Mutating a nanobody against a bacterial DUF1850 domain-containing protein

Target, a DUF1850 domain-containing protein from Bacteria: MTMPTRIHRFGLALLCLAVMGGQAIAGQVEIVHTQFISRGGTWQVYTTLRHGDTGWEHYADAWRVVTETGDVLGTRTLFHPHVDEQPFTRFQGGIMIPADTHIVYVEAHDKEHGWSPQRVQVDLRQAKGERFTVQRKE

Starting nanobody, numbered sequentially rather than by an antibody scheme: QVQLVESGGGLVQAGDSLRLSCAASGRTEGIYYMGWFRQAPGKERERVASIRLGKGETDYADSVKGRFTISRDNAKRTLYLQMNTLKPEDTAVYYCAAVDYSDQEYWGQGTQVTVSS

In silico complex, binder last:
Amino acid sequence: MTMPTRIHRFGLALLCLAVMGGQAIAGQVEIVHTQFISRGGTWQVYTTLRHGDTGWEHYADAWRVVTETGDVLGTRTLFHPHVDEQPFTRFQGGIMIPADTHIVYVEAHDKEHGWSPQRVQVDLRQAKGERFTVQRKE
Amino acid sequence: QVQLVESGGGLVQAGDSLRLSCAASGRTEGIYYMGWFRQAPGKERERVASIRLGKGETDYADSVKGRFTISRDNAKRTLYLQMNTLKPEDTAVYYCAAVDYSDQEYWGQGTQVTVSS
Repeated sequence: MTMPTRIHRFGLALLCLAVMGGQAIAGQVEIVHTQFISRGGTWQVYTTLRHGDTGWEHYADAWRVVTETGDVLGTRTLFHPHVDEQPFTRFQGGIMIPADTHIVYVEAHDKEHGWSPQRVQVDLRQAKGERFTVQRKE
Repeated sequence: QVQLVESGGGLVQAGDSLRLSCAASGRTEGIYYMGWFRQAPGKERERVASIRLGKGETDYADSVKGRFTISRDNAKRTLYLQMNTLKPEDTAVYYCAAVDYSDQEYWGQGTQVTVSS
């Protein structure tokens, strides 16, 4: 019994598969919270992001609202890096969501990694969830 | 408190050059980023070029890199976009934008650029 077991090497192979299959890549955008406010047939969306912005080469540069089928309902392009102002919130109004659409997703983008696999499922029939709120105003 | 007015748009042919101007007025001393955005019919607004005031660092969308140059005349409080080798895909309304230290965004009303083949 003088040699280490090979179990650790098999575990490393499984870790490689786990990284490919679902682990967030370091430096991707986190959506902390998103708030949907319905006003007169359109939605106002406030999304709070966290990202290790370092400058123009690597920053959170957009977020968007998409349907379950991937249709883009609206995109908020972010103006500049937020190196010292994290987390931060930005608003997009005038988002049209069809009345028969109950589930949408908020997704965030950074200049280096693209669209982050972390996204928020928003059920518009619920007043709140883990990372979202929904408010309907007259 | 900050007003931005774009000018210099128009109809040009592919391969032509055009220079956009953005005159800034009001309480501009707190502005630290300025940039140009564009929106073509049926498309989302996209960032074209940005400049950090003071440091002068610039950034460009890949689609315009090497063809467009952003610059600013601090004395005139005017932002420029020099657009060379224009293509039909550059056709859009171009907006000047600025951000102050409170992260408040200011936008102009836009100027139309049309590039015919």

All structures and outcomes below were computed, and none was measured by experiment.

Step 1. Tyr33Trp in CDR1 and Asp103Tyr in CDR3 were made in the starting binder, which had no reliable pose from which to read contacts. With both mutations, the complex was predicted to be less stable, and the starting design was retained. The variant had no reliable pose either, so no contacts explained why the larger aromatic side chains fared worse.

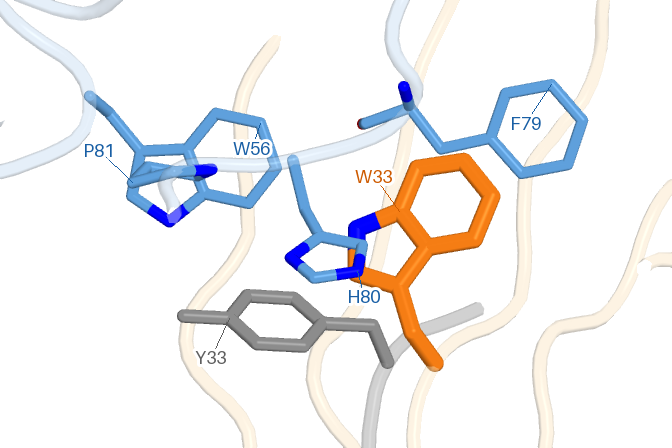
Tyr33Trp, with the old side chain in gray, the new one in orange, and target Trp56, Phe79, His80 and Pro81 in blue. In every panel, a dashed line is a polar contact in that particular model; the text counts only contacts that most of the models share.

Step 2. Tyr32Ala removed a ring from CDR1 and Glu105Pro removed a charge from CDR3, again with no earlier contacts to go on. The pair was entered as a predicted improvement on the starting design and was carried forward. The binder now took a defined pose, with Pro105 against target Phe79 and Ala32 making no lasting contact. Proline may have offered the aromatic ring a nonpolar surface while stiffening the loop, although its share could not be separated from that of Ala32.

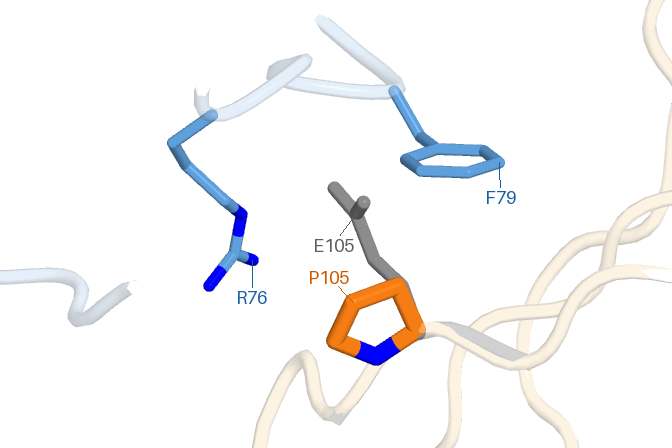
Glu105Pro with target Arg76 and Phe79, the old binder laid onto the new pose.

Step 3. Tyr33Phe removed the hydroxyl from a ring that lay against target His80, and Pro105Met replaced the proline on target Phe79. Carrying both, the nanobody was predicted to bind more weakly than the best design so far. It could no longer be placed with confidence. Both new side chains were hydrophobic, which suggested that hydrophobicity alone was not enough and that the hydroxyl, the proline's shape or both mattered.

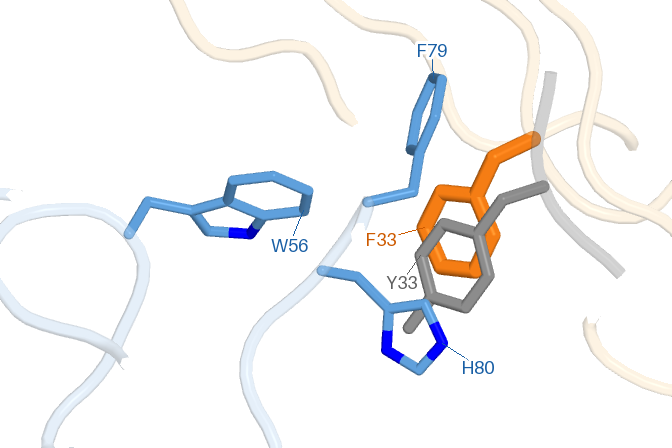
Tyr33Phe with target Trp56, Phe79 and His80.

Step 4. Val99Phe enlarged a CDR3 side chain that rested on target Phe79. Once the binder acquired this single mutation, the complex was predicted to be far less stable, and valine stayed. No dependable pose emerged. Two phenyl rings can pack well together, but the loop as it then stood may have been unable to accommodate the extra bulk.

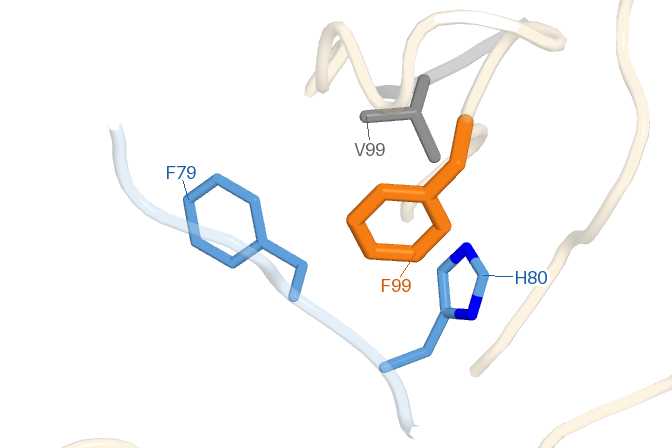
Val99Phe with target Phe79 and His80.

Step 5. Ala98Pro and Asp103Gln both fell in CDR3. Ala98 only grazed target Phe79, whereas Asp103 had a backbone hydrogen bond to target Arg76, hydrogen bonds to His80 and His82, and packing and a salt bridge with Arg90. The entry for this pair was a large predicted regression from the best design so far. The pose became uncertain. Neutral glutamine could not keep the salt bridge, a likely cause, though proline at 98 might also have distorted the base of the loop.

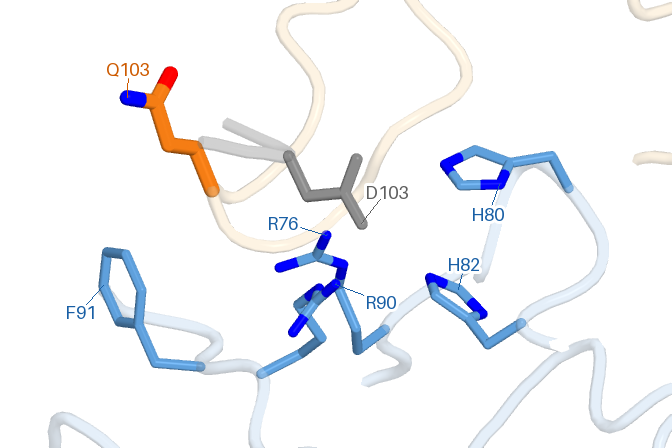
Asp103Gln laid onto the earlier design's pose, with target Arg76, His80, His82, Arg90 and Phe91.

Step 6. Tyr33Ile replaced the ring lying against target His80, and Ser50Ala removed a CDR2 hydroxyl beside target Trp56. With these mutations, the nanobody was expected to be a weaker binder than the best design so far. Ile33 and Ala50 kept the same packing partners, while binder Asp59 gained a salt bridge to target Lys111 but also came near the like-charged target Glu57. That repulsion, or a poorer fit of branched isoleucine against the flat histidine, may have contributed, but the contacts did not settle the cause.

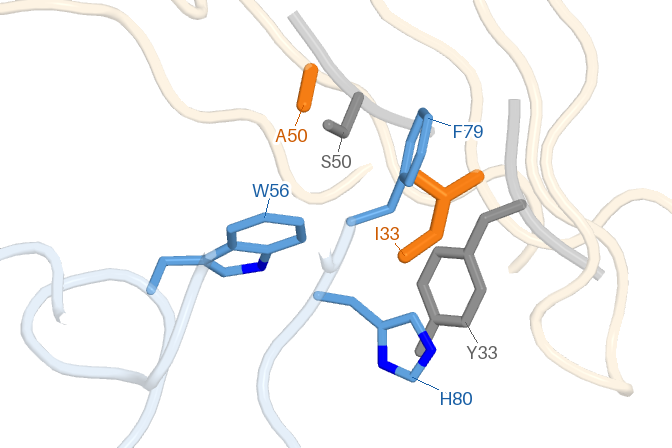
Tyr33Ile and Ser50Ala with target Trp56, Phe79 and His80.

Step 7. Ala97Val and Pro105Tyr enlarged two CDR3 residues that both touched target Phe79. Given both mutations, the binder was predicted to form a far less stable complex. It found no convincing position on the target. Crowding around Phe79 or the loss of proline's backbone constraint could have been responsible, and this step alone could not apportion the blame.

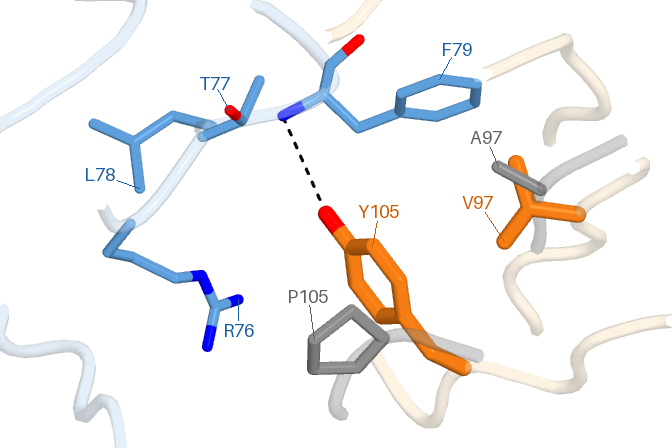
Pro105Tyr and Ala97Val with target Arg76, Thr77, Leu78 and Phe79.

Step 8. Asp103Thr changed only the aspartate that engaged target Arg76, His80, His82 and Arg90. It was entered as a large computed regression from the best design so far. No reliable pose remained, and this time the loss belonged to position 103 alone. Threonine is similar in size and can form hydrogen bonds, so the missing feature was probably the carboxylate, which could pair with arginine while accepting hydrogen bonds from the histidines.

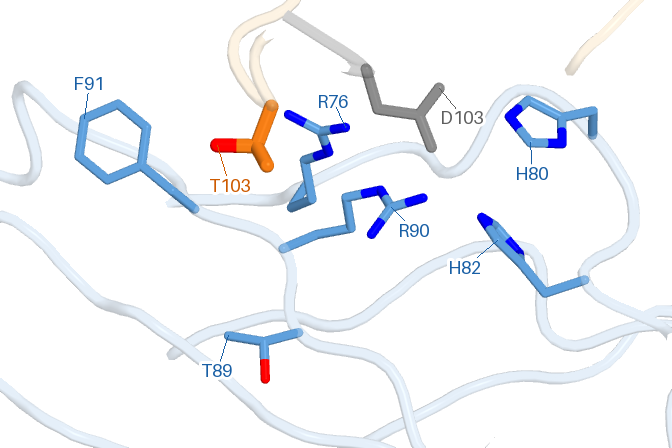
Asp103Thr with target Arg76, His80, His82, Thr89, Arg90 and Phe91.

Step 9. Pro105Tyr, now on its own, replaced the proline resting on target Phe79. Carrying it, the nanobody was predicted to be a far weaker binder than the best design so far. Its placement was again unresolved, so the tyrosine was enough to cause a large loss without Ala97Val. The position seemed to need proline's compact shape or its restraint on the backbone more than an aromatic partner for Phe79.

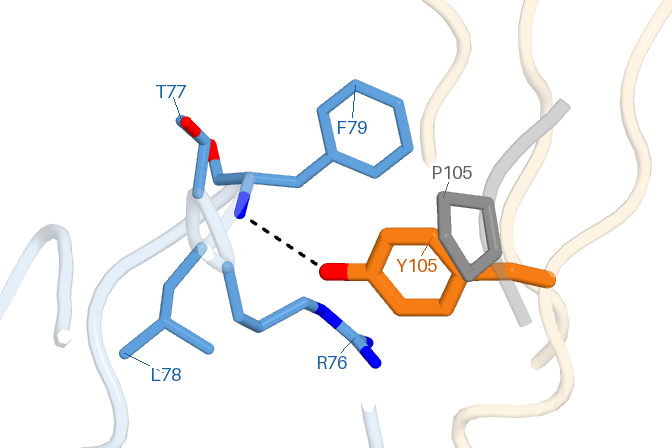
Pro105Tyr with target Arg76, Thr77, Leu78 and Phe79.

Step 10. Ser102Asp put a negative charge on a CDR3 residue that had no consistent contact with the target. With this mutation, the complex was predicted to be far more stable, and the variant became the best design so far. Asp102 made a backbone hydrogen bond to target Arg76. Elsewhere, binder Ser50 gained a hydrogen bond to target Trp56 and binder Tyr101 a backbone hydrogen bond to target His80, although binder Asp59 came close to the like charge of target Glu57. The added acid probably suited the positive surroundings of target Arg76 and Arg90 and helped seat the loop, even though it formed no salt bridge of its own.

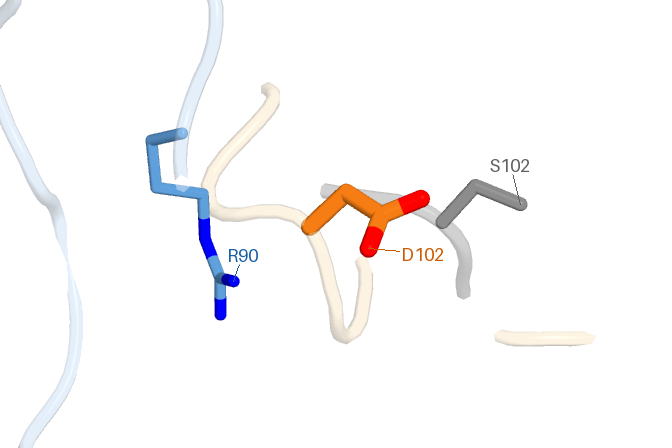
Ser102Asp with target Arg90.

Step 11. Ser50Arg replaced the serine that touched and hydrogen-bonded to target Trp56, and Val99Gln replaced the valine on target Phe79. The entry was a large predicted regression from the best design so far. The variant had no trustworthy pose. A long, charged arginine may not have fitted where serine met the indole, and a polar amide may have suited the phenyl ring poorly, but the two effects were not separated.

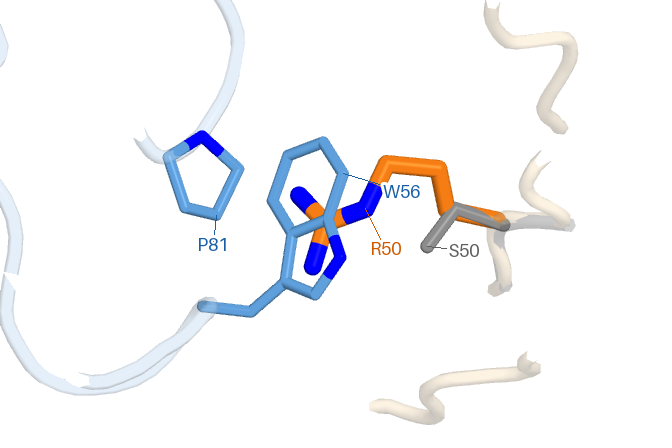
Ser50Arg laid onto the earlier design's pose, with target Trp56 and Pro81.

Step 12. Tyr101Arg changed a CDR3 residue with backbone hydrogen bonds to target His80 and Arg90, and Pro105Gly removed the ring against target Phe79. Bearing both, the nanobody was expected to bind far more weakly than the best design so far. The pose shifted, leaving Arg101 without a steady partner and Gly105 only brushing Phe79. Binder Ser50 and Asp102 lost their hydrogen bonds to target Trp56 and Arg76, and binder Asp103 left target Leu78. In the binder's framework, Phe37 now met target Thr77 and Phe79, and Glu44 formed a salt bridge with target Arg64. A positive charge near the target's arginines, a more flexible loop or both may have unseated CDR3.

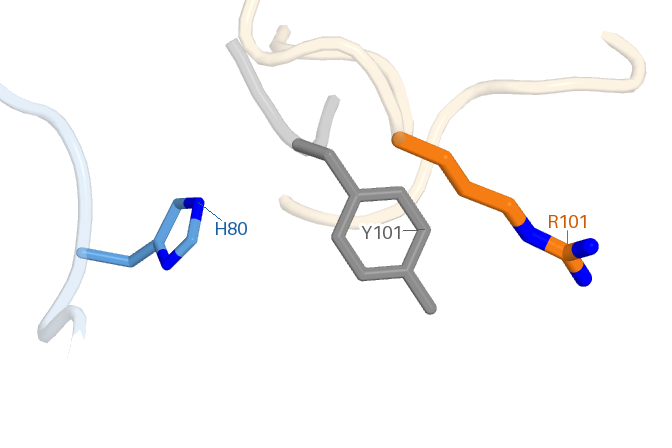
Tyr101Arg with target His80.

Step 13. Ser50Val replaced the CDR2 serine hydrogen-bonded to target Trp56, and Tyr101Gly stripped the side chain from the residue bonded through backbone to target His80 and Arg90. Once the binder took both, the modelled complex was less stable. Val50 still touched Trp56 but made no hydrogen bond, and Gly101 had no lasting contact. The pose shifted and gained the same framework contacts as in step 12, while binder Arg47, Asp102 and Asp103 lost contacts with target Trp56, Arg76 and Leu78, respectively. The tyrosine side chain may have helped hold the backbone in its bonding shape, though the missing serine hydroxyl was also a plausible cause.

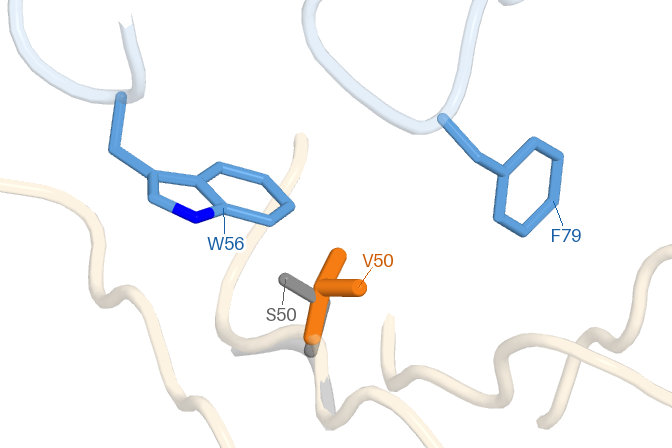
Ser50Val with target Trp56 and Phe79, the old binder laid onto the new pose.

Step 14. Tyr33Leu replaced a ring that by now touched both Trp56 and His80 of the target, and Pro105Gln replaced the proline on target Phe79. The pair was entered as a large predicted regression from the best design so far. No clear binding arrangement survived. Leucine lacked a flat face for the two target rings and glutamine was polar and flexible, so either could have loosened the interface.

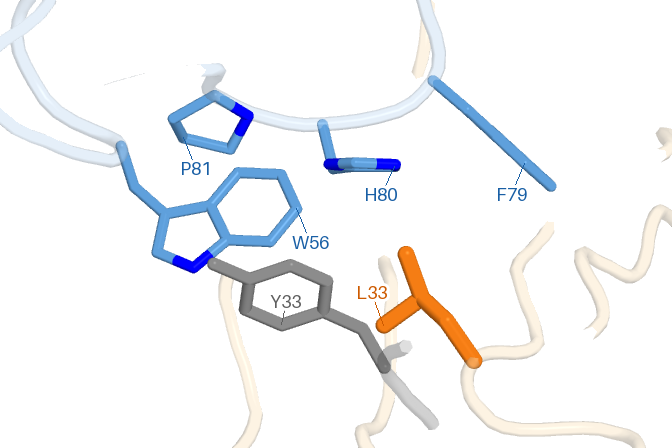
Tyr33Leu with target Trp56, Phe79, His80 and Pro81.

Step 15. Tyr101Trp enlarged the residue with backbone hydrogen bonds to target His80 and Arg90, and Asp103Ala truncated the nearby aspartate. Besides its bonds to target Arg76, His82 and Arg90, Asp103 lay against Leu78 and hydrogen-bonded to the backbone of Phe79 and His80. Carrying both mutations, the nanobody was predicted to be a far weaker binder than the best design so far. It could not be placed reliably. In light of step 8, losing the carboxylate was probably sufficient, and the effect of tryptophan remained unknown.

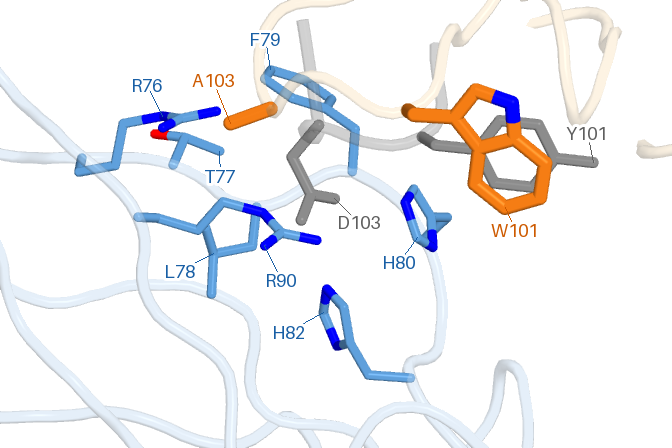
Asp103Ala and Tyr101Trp laid onto the earlier design's pose, with target Arg76, Thr77, Leu78, Phe79, His80, His82 and Arg90.

Step 16. Gly54Ser changed a CDR2 residue with no regular target contact, and Val99Phe enlarged the valine on target Phe79. With both, the complex was predicted to be more stable, and the pair was carried forward. Ser54 still had no steady partner, while Phe99 lay against Phe79. Binder Asp103 gained a hydrogen bond to target His80 as binder Tyr101 lost its own, and binder Asp59 was no longer close to target Glu57. Ring-to-ring packing was a plausible benefit, yet Val99Phe alone had fared far worse in step 4. Asp102, acquired in between, may have settled the loop enough to accept the ring, or Ser54 may have helped indirectly.

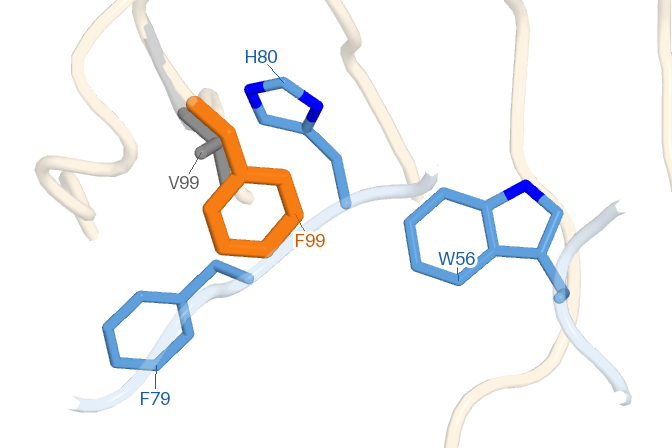
Val99Phe with target Trp56, Phe79 and His80.

Step 17. Arg52Lys exchanged one positive side chain for another at the CDR2 position that formed a salt bridge with target Asp84. The entry was a large predicted regression from the best design so far, and arginine stayed. The pose was no longer well defined. Charge alone was apparently insufficient, perhaps because arginine reaches farther and its flat guanidinium group can offer a carboxylate paired hydrogen bonds.

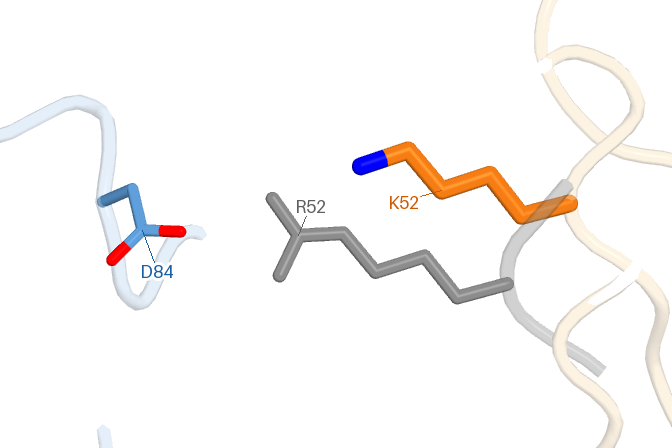
Arg52Lys with target Asp84.

The best design overall came from step 16. It carried Tyr32Ala, Gly54Ser, Val99Phe, Ser102Asp and Glu105Pro, had a confidently modelled interface, and was predicted to be far better than the start.

Final sequence: QVQLVESGGGLVQAGDSLRLSCAASGRTEGIAYMGWFRQAPGKERERVASIRLSKGETDYADSVKGRFTISRDNAKRTLYLQMNTLKPEDTAVYYCAAFDYDDQPYWGQGTQVTVSS

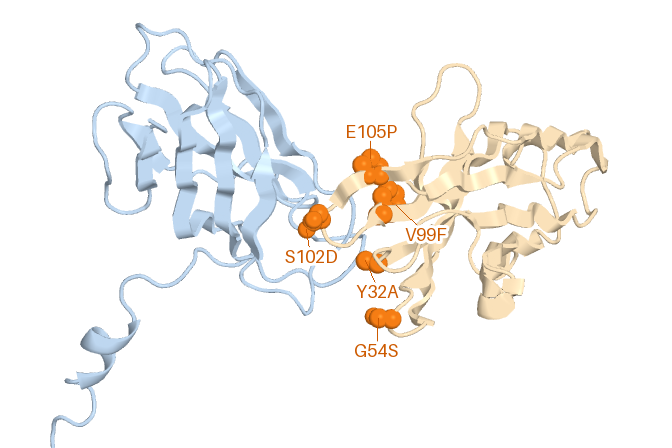
The whole final complex, with the target in pale blue, the binder in pale orange and the side chains that differ from the start as orange spheres.

Against this target, the predictions favored an acidic CDR3 laid along the target stretch from Arg76 to His82 and reaching Arg90. Binder Asp103 was its center, joining a salt bridge to target Arg90 with hydrogen bonds to the histidines and the target backbone. A second aspartate at 102 gave a large predicted gain by itself, and binder residues 100 to 103 all took part in backbone hydrogen bonds. Target Phe79 was best met by nonpolar rings, with proline at binder position 105 and phenylalanine at 99, the latter favored only in the company of Asp102 and Ser54.

Outside CDR3, the favored binder kept Tyr33 against target Trp56, His80 and Pro81. Its small Ser50 hydrogen-bonded to target Trp56, which binder Arg47 and Asp59 also touched, and its Arg52 and Lys55 formed salt bridges with target Asp84. The clearest changes to avoid, each shown by a single mutation, were removing the carboxylate at 103, replacing Pro105 with tyrosine and substituting lysine for Arg52. Replacements of Tyr33, Ser50 and Tyr101 also appeared only in poorer designs, but always alongside another mutation, so the predicted case for keeping those three was less certain.